# Refining a nanobody against eL31, one design at a time

The target is the large ribosomal subunit protein eL31, shown here as a chain that may be only one of its domains.

Target sequence: MPENNQKVEPKEEEVKIRELTINIRDKVLKAPLNRRAKKAIKSLRETIERIIKGKKVKISARLNEFVWSRGIKKPPTKISVKIIEKENEAYVDINK

Starting nanobody, numbered sequentially along the chain: QVQLQESGGGLVQAGGSLRLSCAASAAIFRNSIIGWYRQAPGKERAAAAAAFRDGSTWAADSVKGRFTISRDNAKNTVYLQMNSLKPEDTAVYYCAAGSGGGTEFRYWGQGTQVTVSS

Everything below, structures and rankings alike, is computed by a model that scores interfaces; nothing has been measured in a laboratory.

## CDR1 and CDR2 beside Ile17 and Lys82

The first design pairs I33V in CDR1 with W58V in CDR2. It ranks lower than the template, the best design so far, which here is the starting nanobody. In the template, Ile33 rests against the target's Ile17, Arg18 and Glu19, while Trp58 covers Val15, Ile17 and Ile84. Both replacements are smaller, so lost hydrophobic contact is a likely reason, but the new pose is too uncertain to confirm it or to separate the two edits.

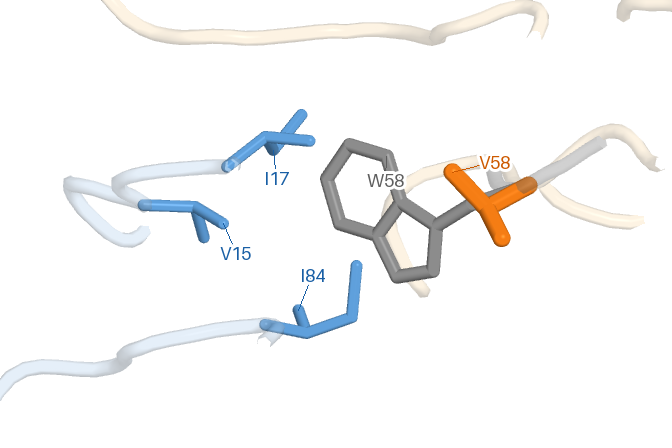
W58V beside the target's Val15, Ile17 and Ile84, drawn in the template's pose, with the old side chain gray, the new one orange and the target blue. Each close-up shows one of several predicted models, with close polar atoms joined by dashes; the text counts only contacts that most of the models share.

The next design carries S56R alone, in CDR2. The edit is expected to hurt. Ser56 hydrogen-bonds to the target's Lys82, and arginine brings both bulk and a second positive charge to that spot. Crowding or repulsion may be to blame, though the modelled position of Arg56 is not reliable.

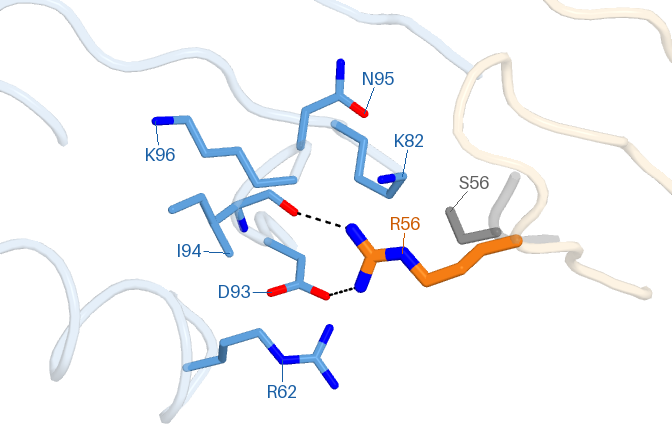
S56R near the target's Lys82, Asn95 and Lys96.

I33L in CDR1 now comes with F52R in CDR2. The pair is predicted to destabilize the complex. Phe52 lies against the target's Ile17, Glu19, Lys82 and Ile84, so the edit puts a charged side chain where an aromatic one met a partly greasy surface. That is a plausible cause, but I33L changes a contact residue too, and the model does not settle on a clear pose.

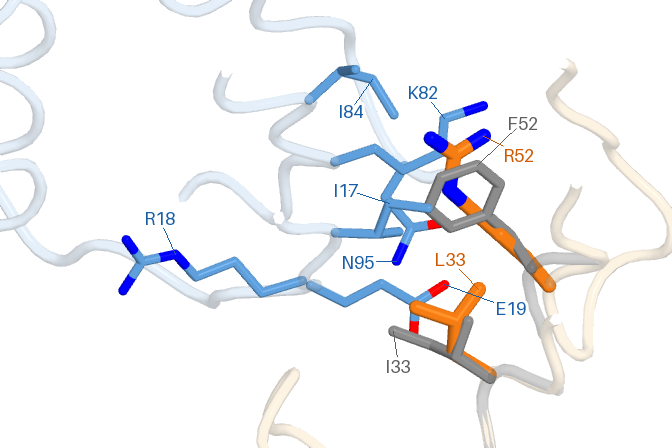
F52R and I33L near the target's Ile17, Glu19 and Lys82, drawn in the template's pose.

S56E in CDR2 is joined by G101A in CDR3. This design also ranks lower. Glutamate is opposite in charge to the target's Lys82, so charge alone would not foretell the loss; its greater size than serine may matter more. Gly101 makes only slight contact with Glu19 and Leu20, and its share in the result is unknown. The new contacts cannot be read with confidence.

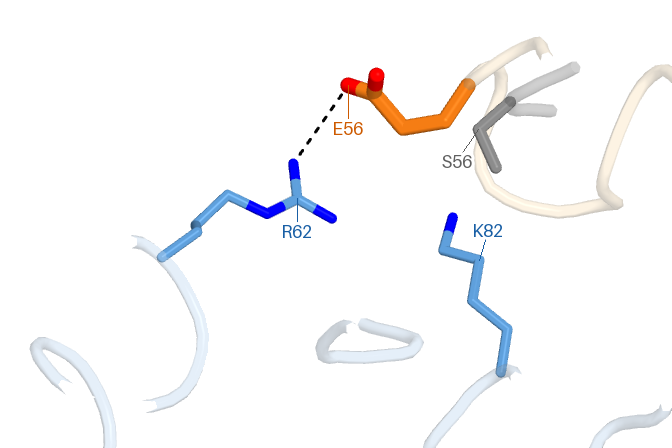
S56E near the target's Lys82 and Arg62.

Next, A50K/F52W changes two neighbors in CDR2. The combination is expected to hurt. Ala50 sits against the target's Ile17, and Phe52 touches the same residue. Tryptophan keeps the aromatic character but is larger, and lysine is both larger and charged, so crowding is a reasonable guess. With an unsettled pose, neither edit can be singled out.

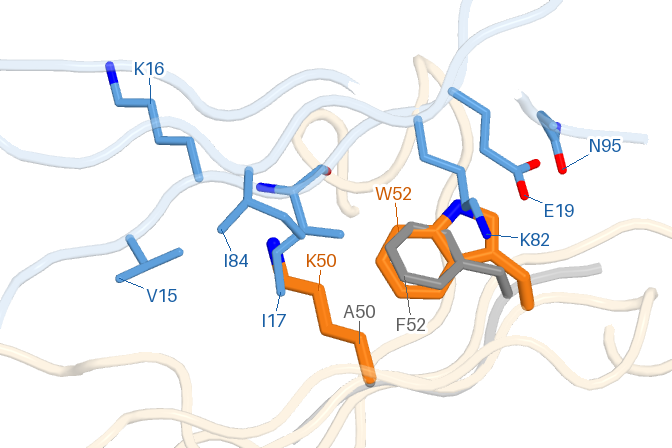
F52W and A50K near the target's Ile17, Glu19 and Lys82, drawn in the template's pose.

F52L/D54E stays within CDR2. It is predicted to destabilize the complex. Leucine is hydrophobic but lacks the aromatic ring of Phe52. Asp54 forms a salt bridge with the target's Lys82 while lying close to the like-charged Glu19, and glutamate keeps that negative charge. Either edit could be costly, and the uncertain pose does not say which.

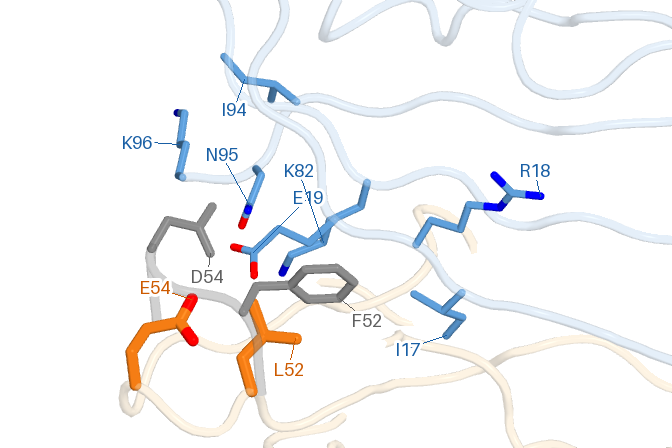
F52L and D54E near the target's Ile17, Glu19 and Lys82.

## CDR3 and the edge of CDR2

G100S is a single edit in CDR3. It ranks level with the template, which therefore stays as it is. Gly100 has no steady contact with the target, and Ser100 gains only a marginal one with Glu19. Meanwhile the binder's Arg53 loses some packing against that same glutamate. The small gain and small loss may simply offset each other.

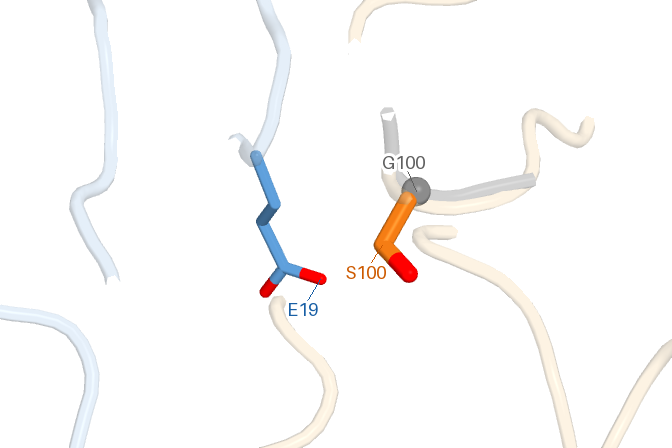
G100S near the target's Glu19.

W58Y in CDR2 is combined with T103P in CDR3. The design ranks lower. Tyrosine is still aromatic, but it is smaller than tryptophan and carries a polar hydroxyl, which may suit the target's Val15, Ile17 and Ile84 less well. Thr103 touches Arg18, and proline stiffens the loop there. Both remain suspects, because the pose is not dependable.

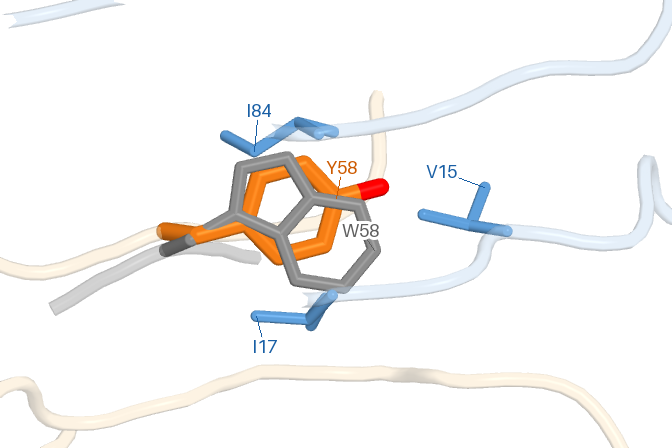
W58Y near the target's Val15, Ile17 and Ile84.

## CDR2 near Asn95

D54S is made alone in CDR2. It is expected to help, and the template now carries Ser54. The edit gives up the salt bridge to the target's Lys82 but also removes a negative charge from beside Glu19. Ser54 hydrogen-bonds to Asn95 and lies against it, while the backbone of the binder's Thr57 gains a hydrogen bond to Lys82. Relief from repulsion by Glu19 probably contributes.

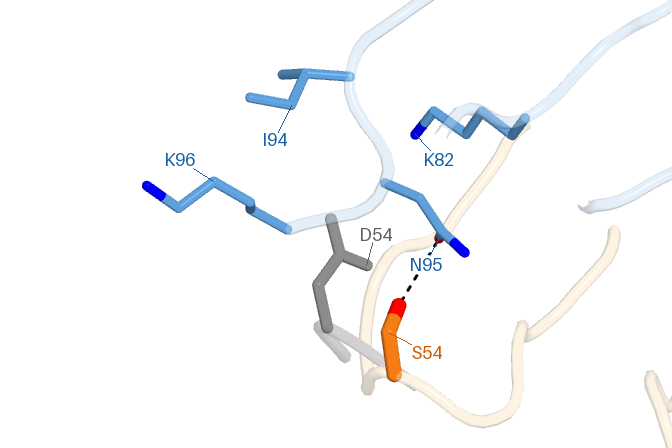
D54S near the target's Lys82, Asn95 and Lys96.

A50G/W58S trims two CDR2 side chains. The pair is predicted to destabilize the complex strongly. Serine is small and polar where Trp58 covered the target's Val15, Ile17 and Ile84, and glycine removes the methyl group that Ala50 set against Ile17. Loss of hydrophobic surface fits this large drop, although the new pose is unclear and the edits are not separated.

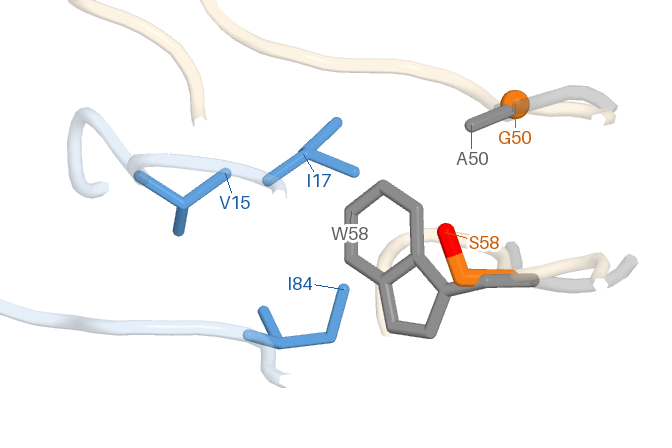
W58S and A50G near the target's Val15, Ile17 and Ile84, drawn in the template's pose.

I33P in CDR1 is paired with S54N in CDR2. This design ranks far lower. Proline replaces the side chain that met the target's Ile17, Arg18 and Glu19, and it also restricts the backbone. Asparagine is polar and uncharged like Ser54 but larger. The proline is a natural suspect, yet the model gives no trustworthy contacts with which to test that.

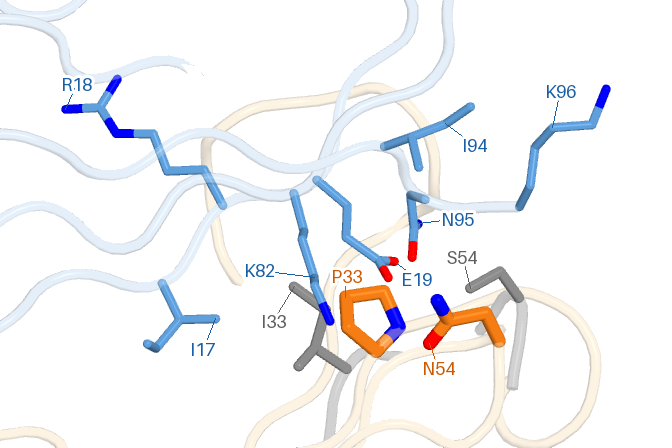
S54N and I33P near the target's Ile17, Glu19 and Asn95.

F52L returns, now with G102L in CDR3. The pair is expected to hurt badly. Phe52 contacts the target's Ile17, Glu19 and Lys82 in this template, and leucine again offers no ring. Gly102 only grazes Arg18, so a bulky hydrophobic side chain there has little obvious to gain. The blurred pose leaves the blame shared.

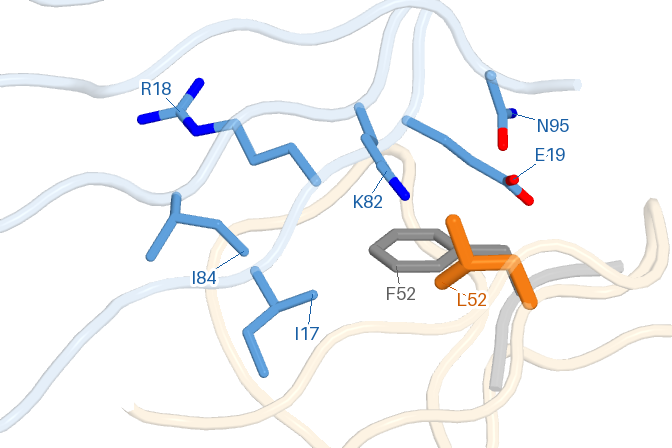
F52L near the target's Ile17, Glu19 and Lys82, drawn in the template's pose.

S56T is a single edit in CDR2. It ranks lower, and this time the contacts are readable. Ser56 hydrogen-bonds to the target's Lys82 and lies against Asn95 and Lys96. Thr56 hydrogen-bonds to Asn95 instead and keeps its contact with Lys96. The extra methyl group may be enough to disturb the bond to Lys82.

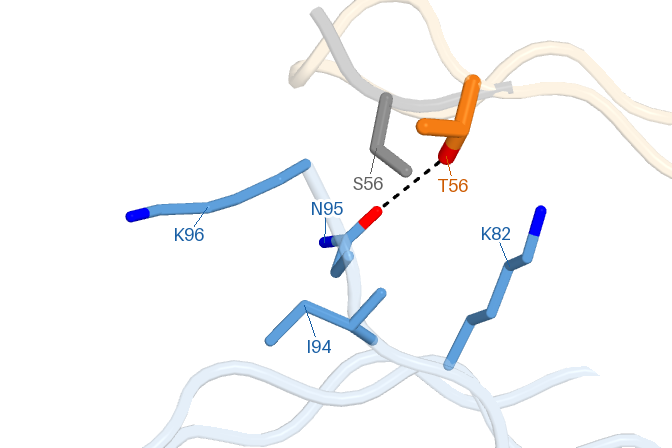
S56T near the target's Lys82, Asn95 and Lys96.

## CDR2 and CDR3 around Glu19

R53Y in CDR2 comes with G100K in CDR3. The design is predicted to destabilize the complex strongly. Arg53 forms a salt bridge with the target's Glu19, which tyrosine cannot replace. Gly100 now shares a backbone-to-backbone hydrogen bond with Glu19, and lysine adds bulk there, albeit with a favorable charge. The loss of the salt bridge is one possible reason, but the pose is too vague to assign it.

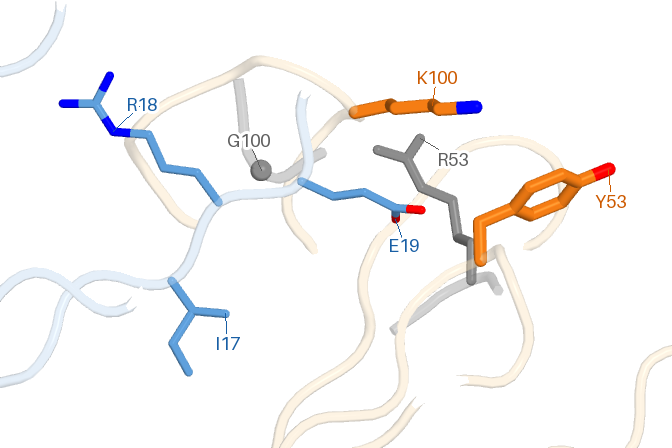
R53Y and G100K near the target's Ile17, Arg18 and Glu19.

I34M in CDR1 is combined with S54D in CDR2. The pair is expected to hurt. Asp54 regains a salt bridge with the target's Lys82 but loses the contacts Ser54 made with Asn95. The binder shifts: Phe52 gains contact with Ile84, and Thr57 loses its backbone hydrogen bond to Lys82. Residue 34 has no steady target contact before or after, so its effect is unknown. The result agrees with the earlier preference for serine over aspartate.

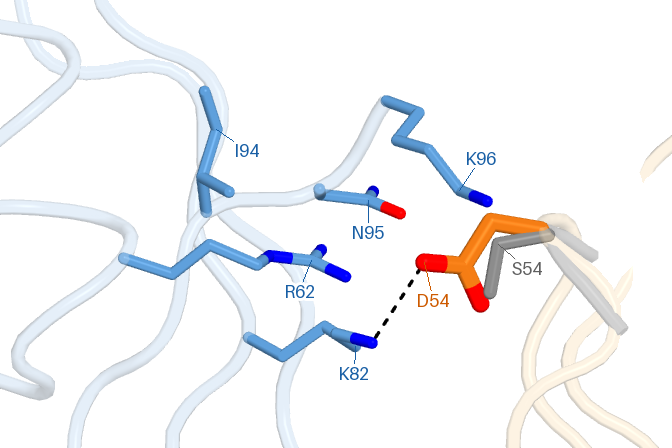
S54D near the target's Lys82, Asn95 and Lys96, with the template's binder laid onto the new pose.

F52T in CDR2 is joined by F105L in CDR3. This design ranks far lower. Threonine is small and partly polar, a poor match for the broad contact Phe52 makes with the target's Ile17, Glu19 and Lys82. Phe105 only brushes Ile17. Lost aromatic surface is a fair inference, but both edits remove a ring and the pose is unreliable.

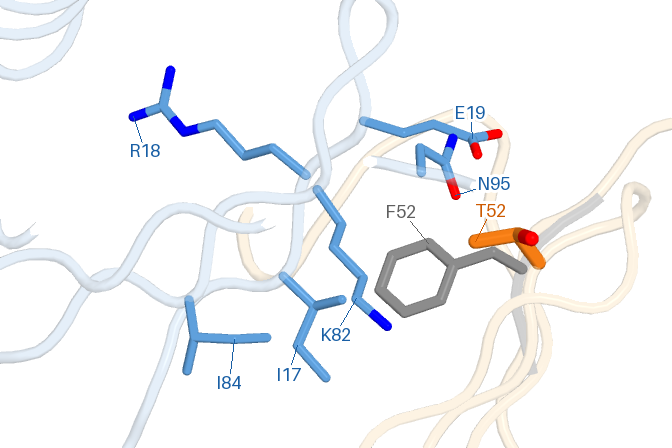
F52T near the target's Ile17, Glu19 and Lys82, drawn in the template's pose.

F52R/R53Y changes adjacent CDR2 residues. It is predicted to destabilize the complex strongly. One edit puts a charge in place of the phenylalanine beside the target's Ile17; the other removes the positive charge paired with Glu19. Both changes could plausibly cost binding in the model, which does not resolve their new contacts.

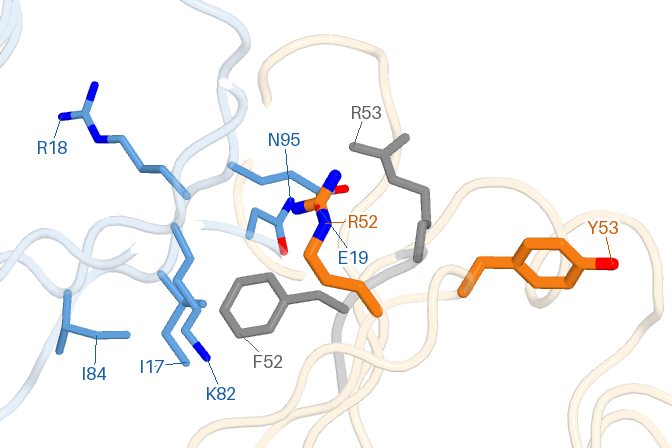
F52R and R53Y near the target's Ile17, Glu19 and Lys82, drawn in the template's pose.

R53T in CDR2 is made with G102E in CDR3. The pair ranks higher, and both edits enter the template. Thr53 gives up the salt bridge with the target's Glu19 but hydrogen-bonds to it through both side chain and backbone. Glu102 lightly touches Ile17 and Arg18, where its charge is at least complementary to the arginine, and the binder's Thr103 gains contact with Arg18. The credit cannot be divided.

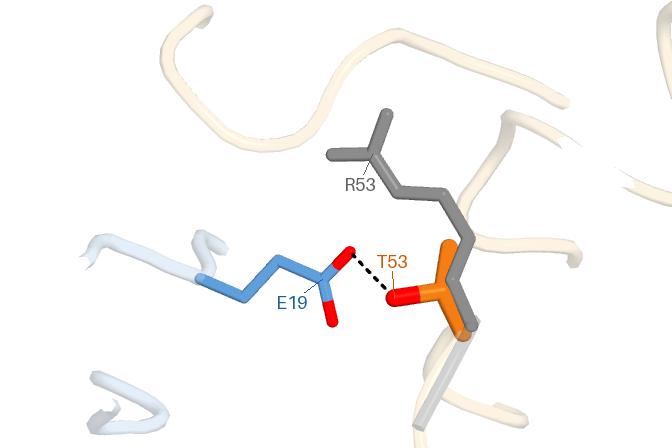
R53T near the target's Glu19.

G98N/G100S changes two glycines in CDR3. The pair is predicted to stabilize the complex, and both edits are kept. Asn98 hydrogen-bonds to the backbone of the target's Ile17, and Ser100 to Glu19. Gly101 takes up a backbone-to-backbone bond with Glu19, and Phe105 now lies against Ile17. Some contacts are lost, including Thr57's bond to Lys82. New polar side chains probably help, but their shares are unknown: G100S alone was neutral, in an earlier template.

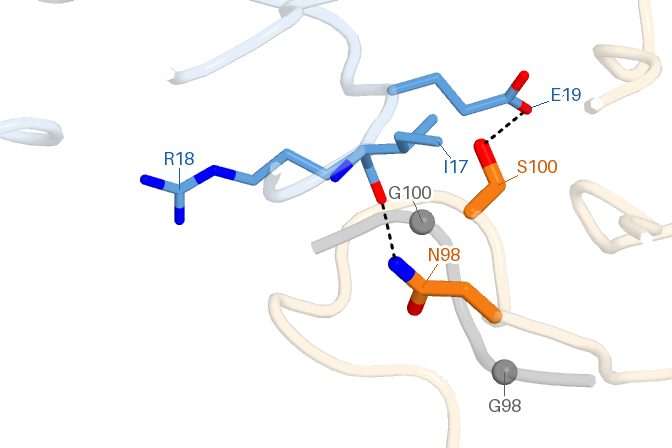
G100S and G98N near the target's Ile17, Arg18 and Glu19.

## The final design and what eL31 wants

The last template is the best overall. It carries R53T, D54S, G98N, G100S and G102E, and ranks far higher than the starting nanobody.

Final design: QVQLQESGGGLVQAGGSLRLSCAASAAIFRNSIIGWYRQAPGKERAAAAAAFTSGSTWAADSVKGRFTISRDNAKNTVYLQMNSLKPEDTAVYYCAANSSGETEFRYWGQGTQVTVSS

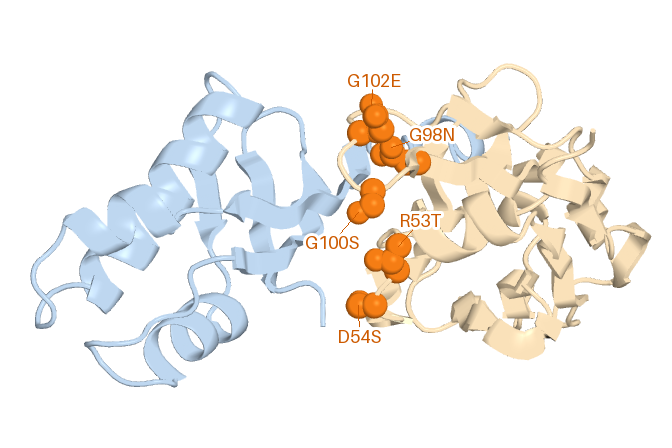
The whole modelled complex, with the target pale blue, the binder pale orange and the side chains that differ from the start shown as orange spheres.

The predictions favor a hydrophobic core around the target's Ile17. Ile33, Phe52 and Trp58 supply it, with small Ala50 alongside. Every substitution tried at these positions ranks lower, including conservative ones, but always with a partner edit, so the case for each residue is strong only in combination.

Position 56 favors a small polar serine facing Lys82: arginine and threonine each rank lower alone, and glutamate does so with a partner. Position 54 favors serine near Asn95 over an acid close to Glu19, the clearest single lesson here.

Around Glu19, the predictions favor compact hydrogen-bonding side chains, Thr53 and Ser100, with Asn98 reaching the backbone of Ile17. These gains came in pairs. Tyrosine at 53 appears only in designs that rank far lower, again with partners.

What to avoid, then, is shrinking or charging the hydrophobic core, adding bulk at position 56, and placing negative charge at position 54.